The target was the Single Cache domain-containing protein from Thermodesulfobacteriota.

Target sequence: MKKAVLVLAIAVLFSFSHAHADDGKATPEDVYNLVLKAYEVIGTLGEESFPAFNDPKGEFVYKDTYVYVQRCPSEMMAHPFALDKLKGLDLDKKFEFNSRLCKASEQADGGWEQYYWPKPGETEPSRKVAYGIKVEGTPYTIFAGIYSDTAKIEELNKTLR

Starting minibinder sequence: MPVSPITYDALLRRYLRAARENPGLSVDEHIEATRRSFVFRHFFGDDPEAAEAFLARFREVLQ

Co-folded model of the target and the binder:
């Protein structure tokens, strides 16, 4: 009786731990939560928020997604992994996808766009779909993405409309 | 948590821009489009009193 109850309690706790420790892949829901959290923080702190976004171990890196901030379409303002490489580049000239990404972010609920980008710690590009949203009244647009070979931009954008 | 005053202003500017881009909608249609907005529901979905206060302010600015 007591041993069976203990085993059941352990199994329940193990189930919660396993469900909490997922495969480390972000979902669109995780992206939305992270981006809109950053939206409020930029709206409150402006550029004083950027050290938090630049921290590769900070609260704006979650699973395999992370927030980055542009002054669209040309300027990287914050990035937890690539700021040193990207700062000072004309992103619109350098990356053919960047104008598409920035244009998608101008929709009232933001927008999704796809491009190829290395995962953190890797050199080979992987397919990435990113959600972006402009913070009105500021020069900033906030992005986060997921790495997926199968996610369809049209379907992701339908969920916003 | 209540949205900050800066975020509130950013949201109001967002929906005013959406209204300017869709001039064929009535005031009531702009209000309902805002109520259904994904971003609006994120910031106000758990606070109906704040949601209605925002929409009332947006209506004032539209008129």
């Amino acid at each position: 009786m007591k041993k069976a109850v203990l085993v059941l309690a352990i199994a329940v706790l193990f189930s919660f731990s396993h469900a909490h420790a997922d495969d480390g892949k972000a979902t669109p829901e995780d992206v939305y939560n992270l981006v809109l959290k950053a939206y409020e923080v930029i709206g409150t702190l402006g550029e004083e928020s950027f050290p938090a976004f630049n921290d590769p171990k900070g609260e704006f890196v979650y699973k395999d997604t992370y927030v980055y901030v542009q002054r669209c379409p040309s300027e990287m303002m914050a990035h937890p992994f690539a700021l040193d490489k990207l700062k000072g580049l004309d992103l619109d000239k350098k990356f053919e996808f960047n104008s598409r990404l920035c244009k998608a972010s101008e929709q009232a609920d933001g927008g999704w766009e796809q491009y190829y980008w290395p995962k953190p710690g890797e050199t080979e590009p992987s397919r990435k779909v990113a959600y972006g949203i402009k913070v009105e009244g500021t020069p900033y647009t906030i992005f986060a993405g997921i790495y997926s070979d199968t996610a369809k931009i049209e379907e992701l954008n339908k969920t916003l409309r | 948590m209540p949205v900050s005053p800066i975020t509130y202003d950013a949201l109001l500017r967002r929906y005013l821009r959406a209204a300017r881009e869709n001039p064929g909608l009535s005031v009531d249609e702009h209000i309902e489009a805002t109520r259904r907005s994904f971003v609006f529901r994120h910031f106000f979905g758990d606070d109906p009193e704040a949601a209605e206060a925002f929409l009332a302010r947006f209506r004032e600015v539209l008129q």

All structures and outcomes here were computed, not measured, with each effect judged by comparing predicted interfaces.

## Step 1: Arg14Val

Arg14, in the binder's first helix, hydrogen-bonded to the backbone of target Ala108 and Lys134 and lay against Ile133 and Glu136. With valine there, the design was less likely to bind, by the model. No reliable pose emerged, probably because a short, nonpolar side chain could not replace those bonds. The starting design remained the parent.

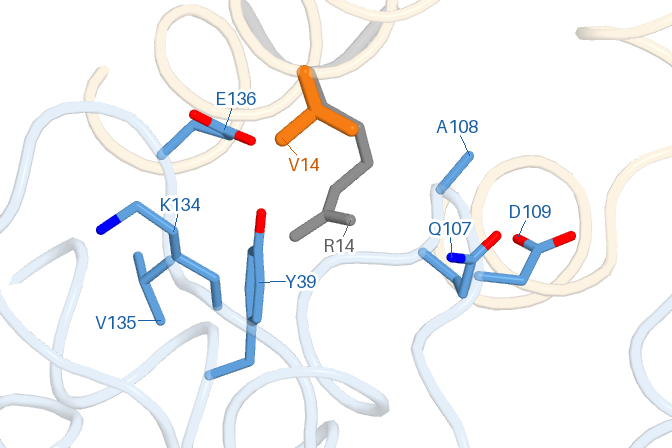
Arg14Val overlaid on the parent's pose near target Ala108, Lys134 and Glu136, with the old side chain gray, the new one orange and target residues blue. In every panel, a dashed line is a polar contact in that particular model; the text counts only contacts that most of the models share.

## Step 2: Thr7Asn and His42Phe

Thr7, in helix 1, touched target Tyr39 and hydrogen-bonded to Glu40, while His42, in helix 3, rested on target Leu36. The model rated the double mutant less likely to bind and could not place it with confidence. Either mutation could have been responsible.

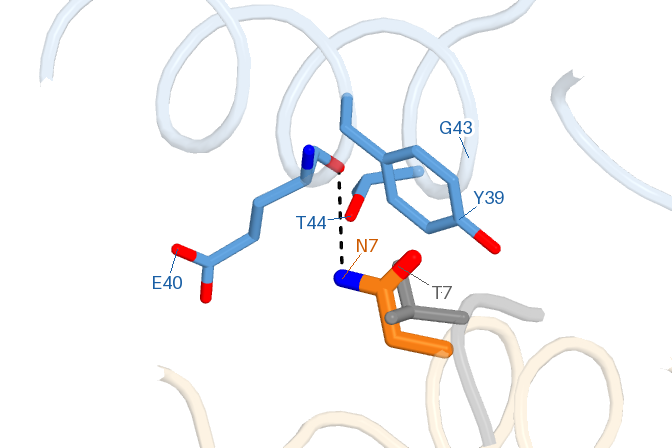
Thr7Asn beside target Tyr39 and Glu40.

## Step 3: Leu11Tyr

Leu11, in helix 1, sat against target Tyr39. Tyrosine in its place lowered the predicted likelihood of binding. The pose was uncertain, but a larger, more polar ring may have fitted poorly where leucine had been.

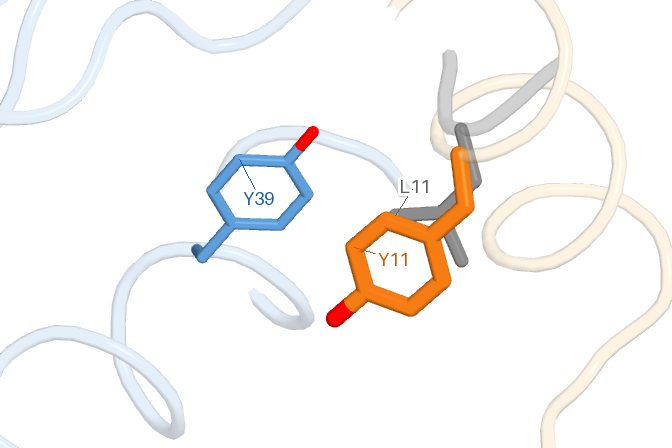
Leu11Tyr next to target Tyr39.

## Step 4: Ala10Ser and Ala18Val

Both alanines lay in helix 1, where Ala10 contacted target Glu136 and Ala18 only grazed target Ala108. By the model, this variant was far more likely to bind, and it became the parent.

Ser10 hydrogen-bonded to target Tyr39 and the backbone of Glu136, and Val18 settled against target Ala108. Binder Phe43 also took over from Phe38 against target Leu36. An added hydroxyl and fuller nonpolar packing could each have helped, but neither mutation was tested alone.

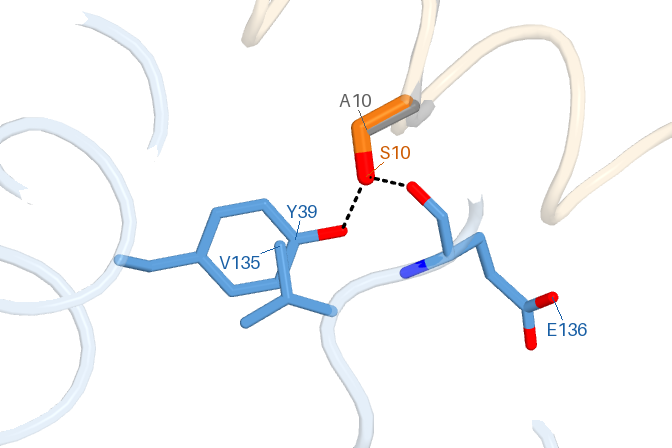
Ala10Ser with target Tyr39, Val135 and Glu136.

## Step 5: Arg13His and Tyr15Leu

In helix 1, Arg13 leaned on target Glu136, and Tyr15 made only glancing contact with target Asp109. Mutating both left the design far less likely to bind in the prediction. No dependable pose was found, and the parent's modest contacts did not explain so large a loss.

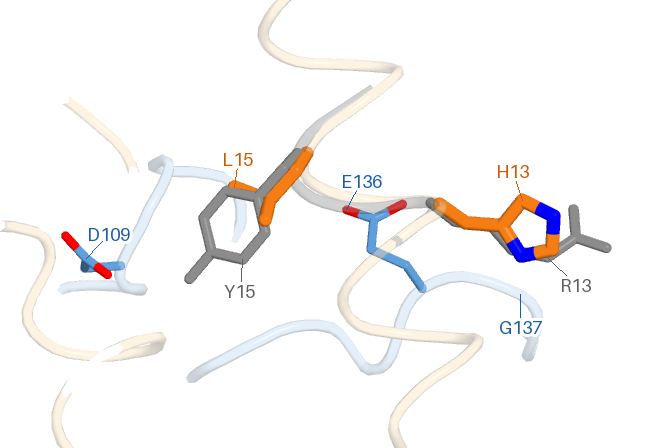
Arg13His and Tyr15Leu overlaid on the parent's pose near target Asp109, Glu136 and Gly137.

## Step 6: Arg13Ala

Here Arg13, lying against target Glu136, was mutated alone. The model found the variant about as likely to bind, and the parent was kept. Ala13 hardly reached Glu136, so the arginine seemed dispensable. The loss in step 5 therefore probably came from Tyr15Leu, from histidine in particular, or from their combination.

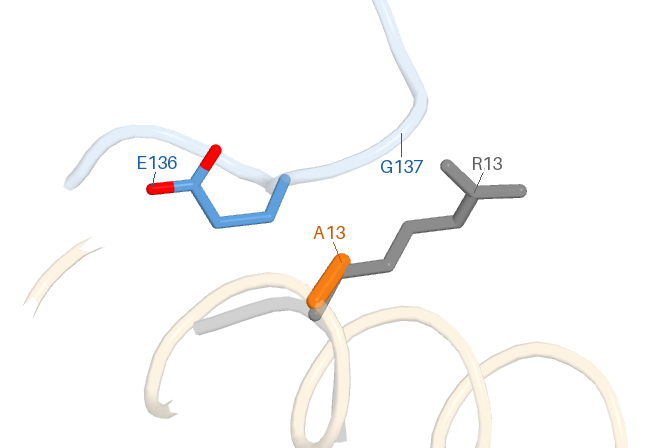
Arg13Ala beside target Glu136 and Gly137.

## Step 7: Ser37Asn and Phe43Leu

The binder's loop residue Ser37 hydrogen-bonded to target Asp109, and Phe43, in helix 3, covered target Leu36 and Tyr39. Binding became less likely, according to the model.

Both new residues kept those partners. Elsewhere, some contacts formed, but binder Phe38 lost its backbone bond to Asp109, and Arg17 and Val18 lost their packing against target Glu136 and Ala108, respectively. The pair may have shifted how the binder sat.

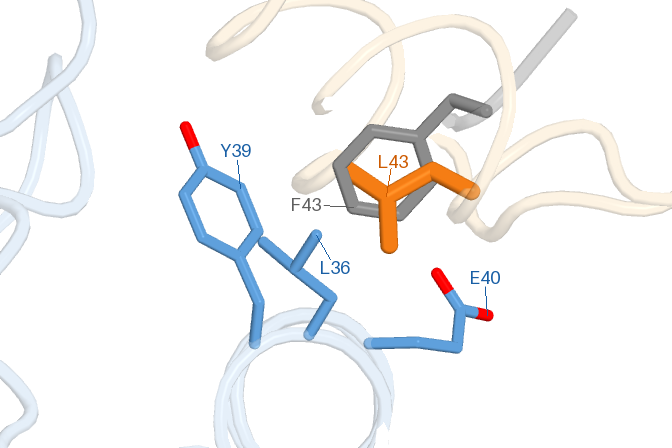
Phe43Leu with target Leu36, Tyr39 and Glu40.

## Step 8: Ser4Lys

Ser4, in the loop before helix 1, hydrogen-bonded through its backbone to target Glu40. Lysine made the design far less likely to bind, by the model, and left its placement unresolved. A positive charge near a glutamate might look attractive, but the long side chain may not have suited this closely approaching loop.

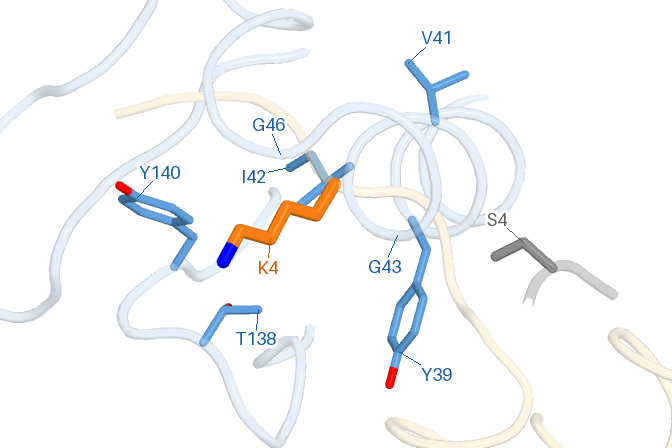
Ser4Lys overlaid on the parent's pose, with target Tyr39, Ile42 and Gly43.

## Step 9: Val3Tyr

Val3, in the same loop, just brushed target Glu40. The predicted chance of binding fell sharply with tyrosine, and no trustworthy pose remained. The slight original contact did not explain this, though the ring's bulk may have disturbed the loop.

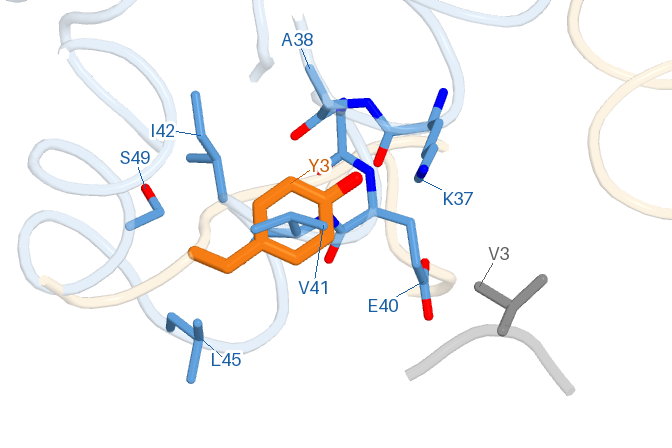
Val3Tyr overlaid on the parent's pose, with target Glu40, Val41 and Leu45.

## Step 10: Val3Arg and Ser4His

Both loop residues changed together: Val3, at the fringe of target Glu40, and Ser4, whose backbone bonded to it. The model judged this design far less likely to bind and gave it no firm position. As in steps 8 and 9, large side chains seemed unwelcome here, although the two effects could not be separated.

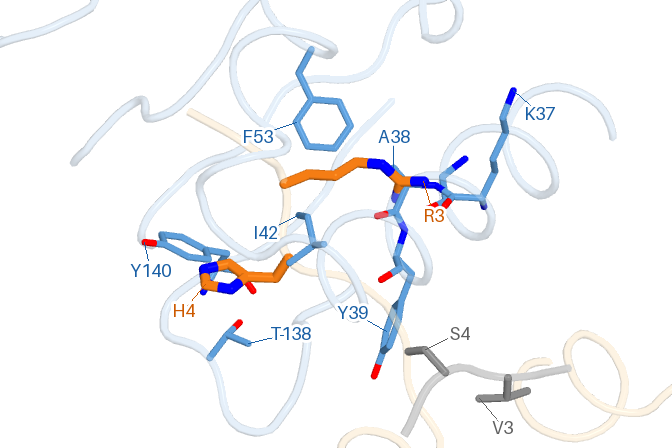
Val3Arg and Ser4His overlaid on the parent's pose, with target Lys37, Tyr39 and Ile42.

## Step 11: Ser10His and Arg13Leu

Binder Ser10 hydrogen-bonded to target Tyr39 and the backbone of Glu136, a residue that binder Arg13 also touched. The pair of mutations raised the modelled likelihood of binding and was carried forward.

His10 lay against target Gly43, Glu136 and Gly137, and Leu13 kept contact with Glu136. Broader packing may have outweighed the lost hydrogen bonds, which included those from binder Ser4 and Thr7 to target Glu40. Neither mutation could be credited alone.

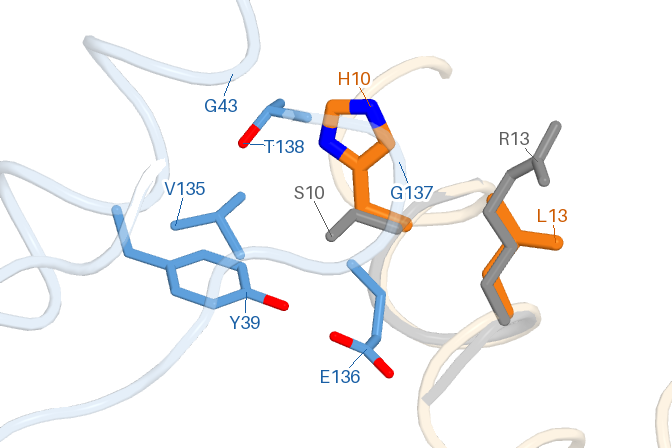
Ser10His and Arg13Leu among target Tyr39, Gly43, Glu136 and Gly137.

## Step 12: Arg17Gln and Val39Arg

Arg17, in helix 1, formed a salt bridge with target Glu136 and bonded to the backbone of Glu106. Val39, in helix 3, sat against target Asp109 and Ile133, its backbone bonding to Asp109. The variant was far less likely to bind, by the model.

Gln17 held no lasting contact. Arg39 gained bonds to target Tyr39 and the Ala108 backbone, while binder Arg14 lost its hold on Ala108 and Ile133. Both the missing salt bridge and competition between the arginines were plausible causes.

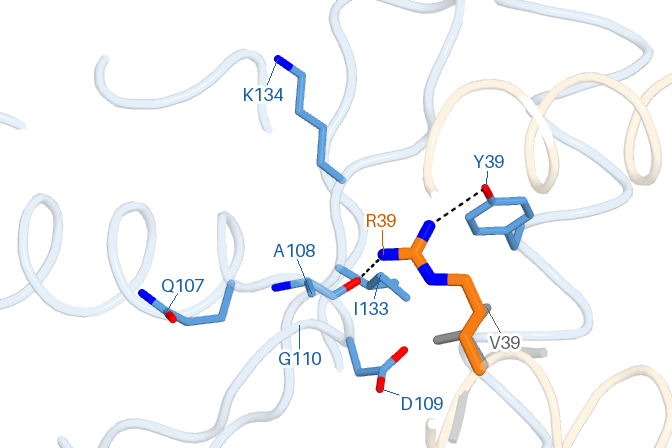
Val39Arg with target Tyr39, Ala108, Asp109 and Ile133.

## Step 13: Arg14Thr and Arg17Glu

These binder arginines gripped the target backbone at Glu106, Ala108 and Lys134, and both contacted Glu136. Replacing them cut the predicted likelihood of binding steeply. Thr14 merely touched target Ala108, and Glu17 put a negative charge near Glu136. Lost hydrogen bonds and charge repulsion probably both contributed.

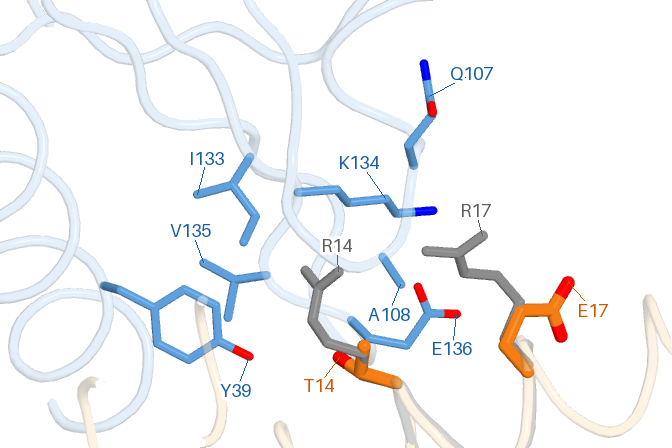
Arg14Thr and Arg17Glu near target Ala108, Lys134 and Glu136.

## Step 14: Ser4Asp

In this parent, binder Ser4 only skimmed target Thr44. Aspartate left the modelled chance of binding essentially unchanged and was not adopted. Asp4 rested against Thr44, and binder Thr7 gained packing with target Tyr39 and Glu40. A short polar residue apparently fitted where lysine, in an earlier parent, had not.

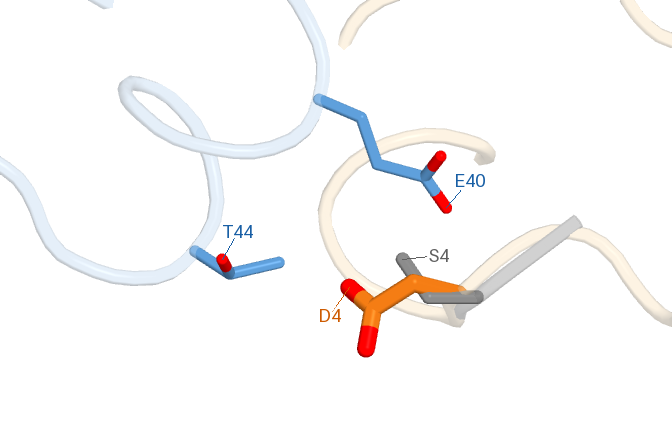
Ser4Asp beside target Glu40 and Thr44.

## Step 15: Ile6Gly

Ile6, early in helix 1, pressed against target Gly43 and Thr44. Without its side chain, the design was more likely to bind, by the model, and became the parent.

Gly6 scarcely met Gly43, but binder Ser4 gained hydrogen bonds to target Glu40, and Thr7 regained target Tyr39. Binder His10 moved onto target Tyr39, Val135 and Thr138. Removing bulk may have let the neighbouring residues seat better.

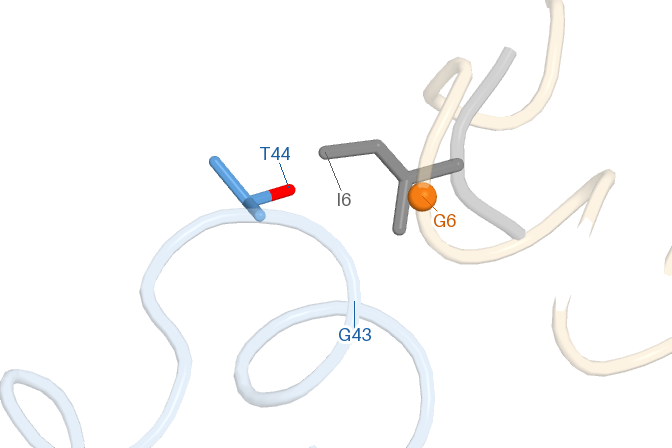
Ile6Gly opposite target Gly43 and Thr44.

## Step 16: Gly6Asn and Val18Phe

In helix 1, Gly6 was marginally in contact with target Gly43, and Val18 rested on target Ala108. The model ranked the double mutant less likely to bind.

Asn6 bonded to the Gly43 backbone and Phe18 still met Ala108, but binder His10 traded its packing against target Tyr39 and Thr138 for a bond to the Glu136 backbone. Extra bulk at either position may have displaced the helix.

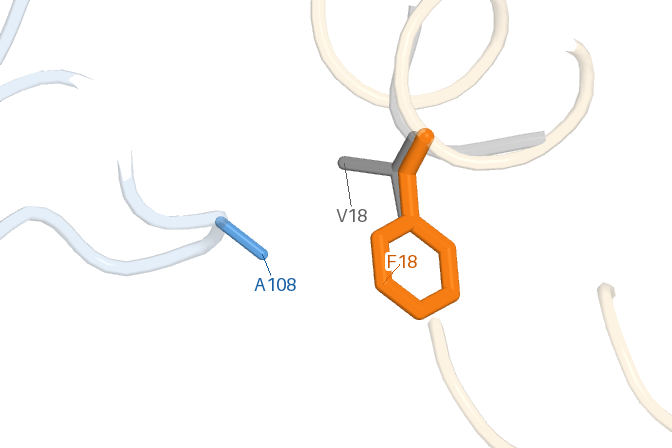
Val18Phe next to target Ala108.

## Step 17: Ser4Asn and His42Arg

Binder Ser4 now hydrogen-bonded to target Glu40 and Thr44, and His42 touched target Leu36. The variant was predicted to be about as likely to bind as the parent, which was retained.

Asn4 bonded to Thr44 and the Glu40 backbone. Arg42 kept Leu36 and added a salt bridge to target Glu29 and a hydrogen bond to Asn33. Binder Thr7, however, lost its bonds to Glu40, which may have offset the gains.

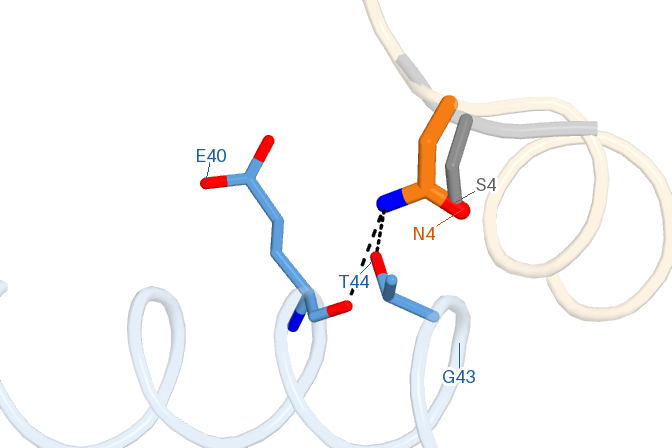
Ser4Asn with target Glu40, Gly43 and Thr44.

## What the target wanted

The best design overall came from step 15. It carried Ile6Gly, Ala10His, Arg13Leu and Ala18Val and was, by the model, far more likely to bind than the start.

Final sequence: MPVSPGTYDHLLLRYLRVARENPGLSVDEHIEATRRSFVFRHFFGDDPEAAEAFLARFREVLQ

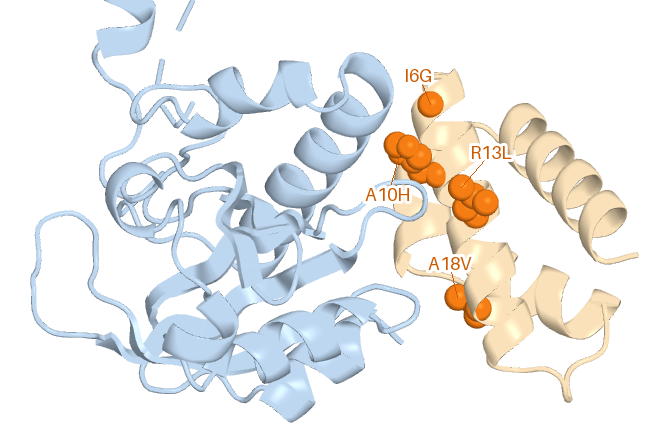
The final complex, with the target pale blue, the binder pale orange and side chains that differ from the start as orange spheres.

The predictions favored arginines at binder positions 14 and 17, long hydrogen-bond donors that reached the target backbone and complemented Glu136. Around target Tyr39 and Leu36, they favored the packing of binder Thr7, His10, Leu11 and Phe43, with histidine or arginine at 42. Target Asp109 was held by the hydroxyl of binder Ser37 and the backbone of the nonpolar Phe38 and Val39.

At the edges, the preferred designs had a short polar residue at binder position 4 for target Glu40 and Thr44, glycine at 6 and a compact valine at 18, while position 13 needed no charge. The predictions argued against large side chains at 3 and 4, tyrosine at 11 and a short residue at 14. From paired mutations only, they also cautioned against an acid at 17 and arginine at 39.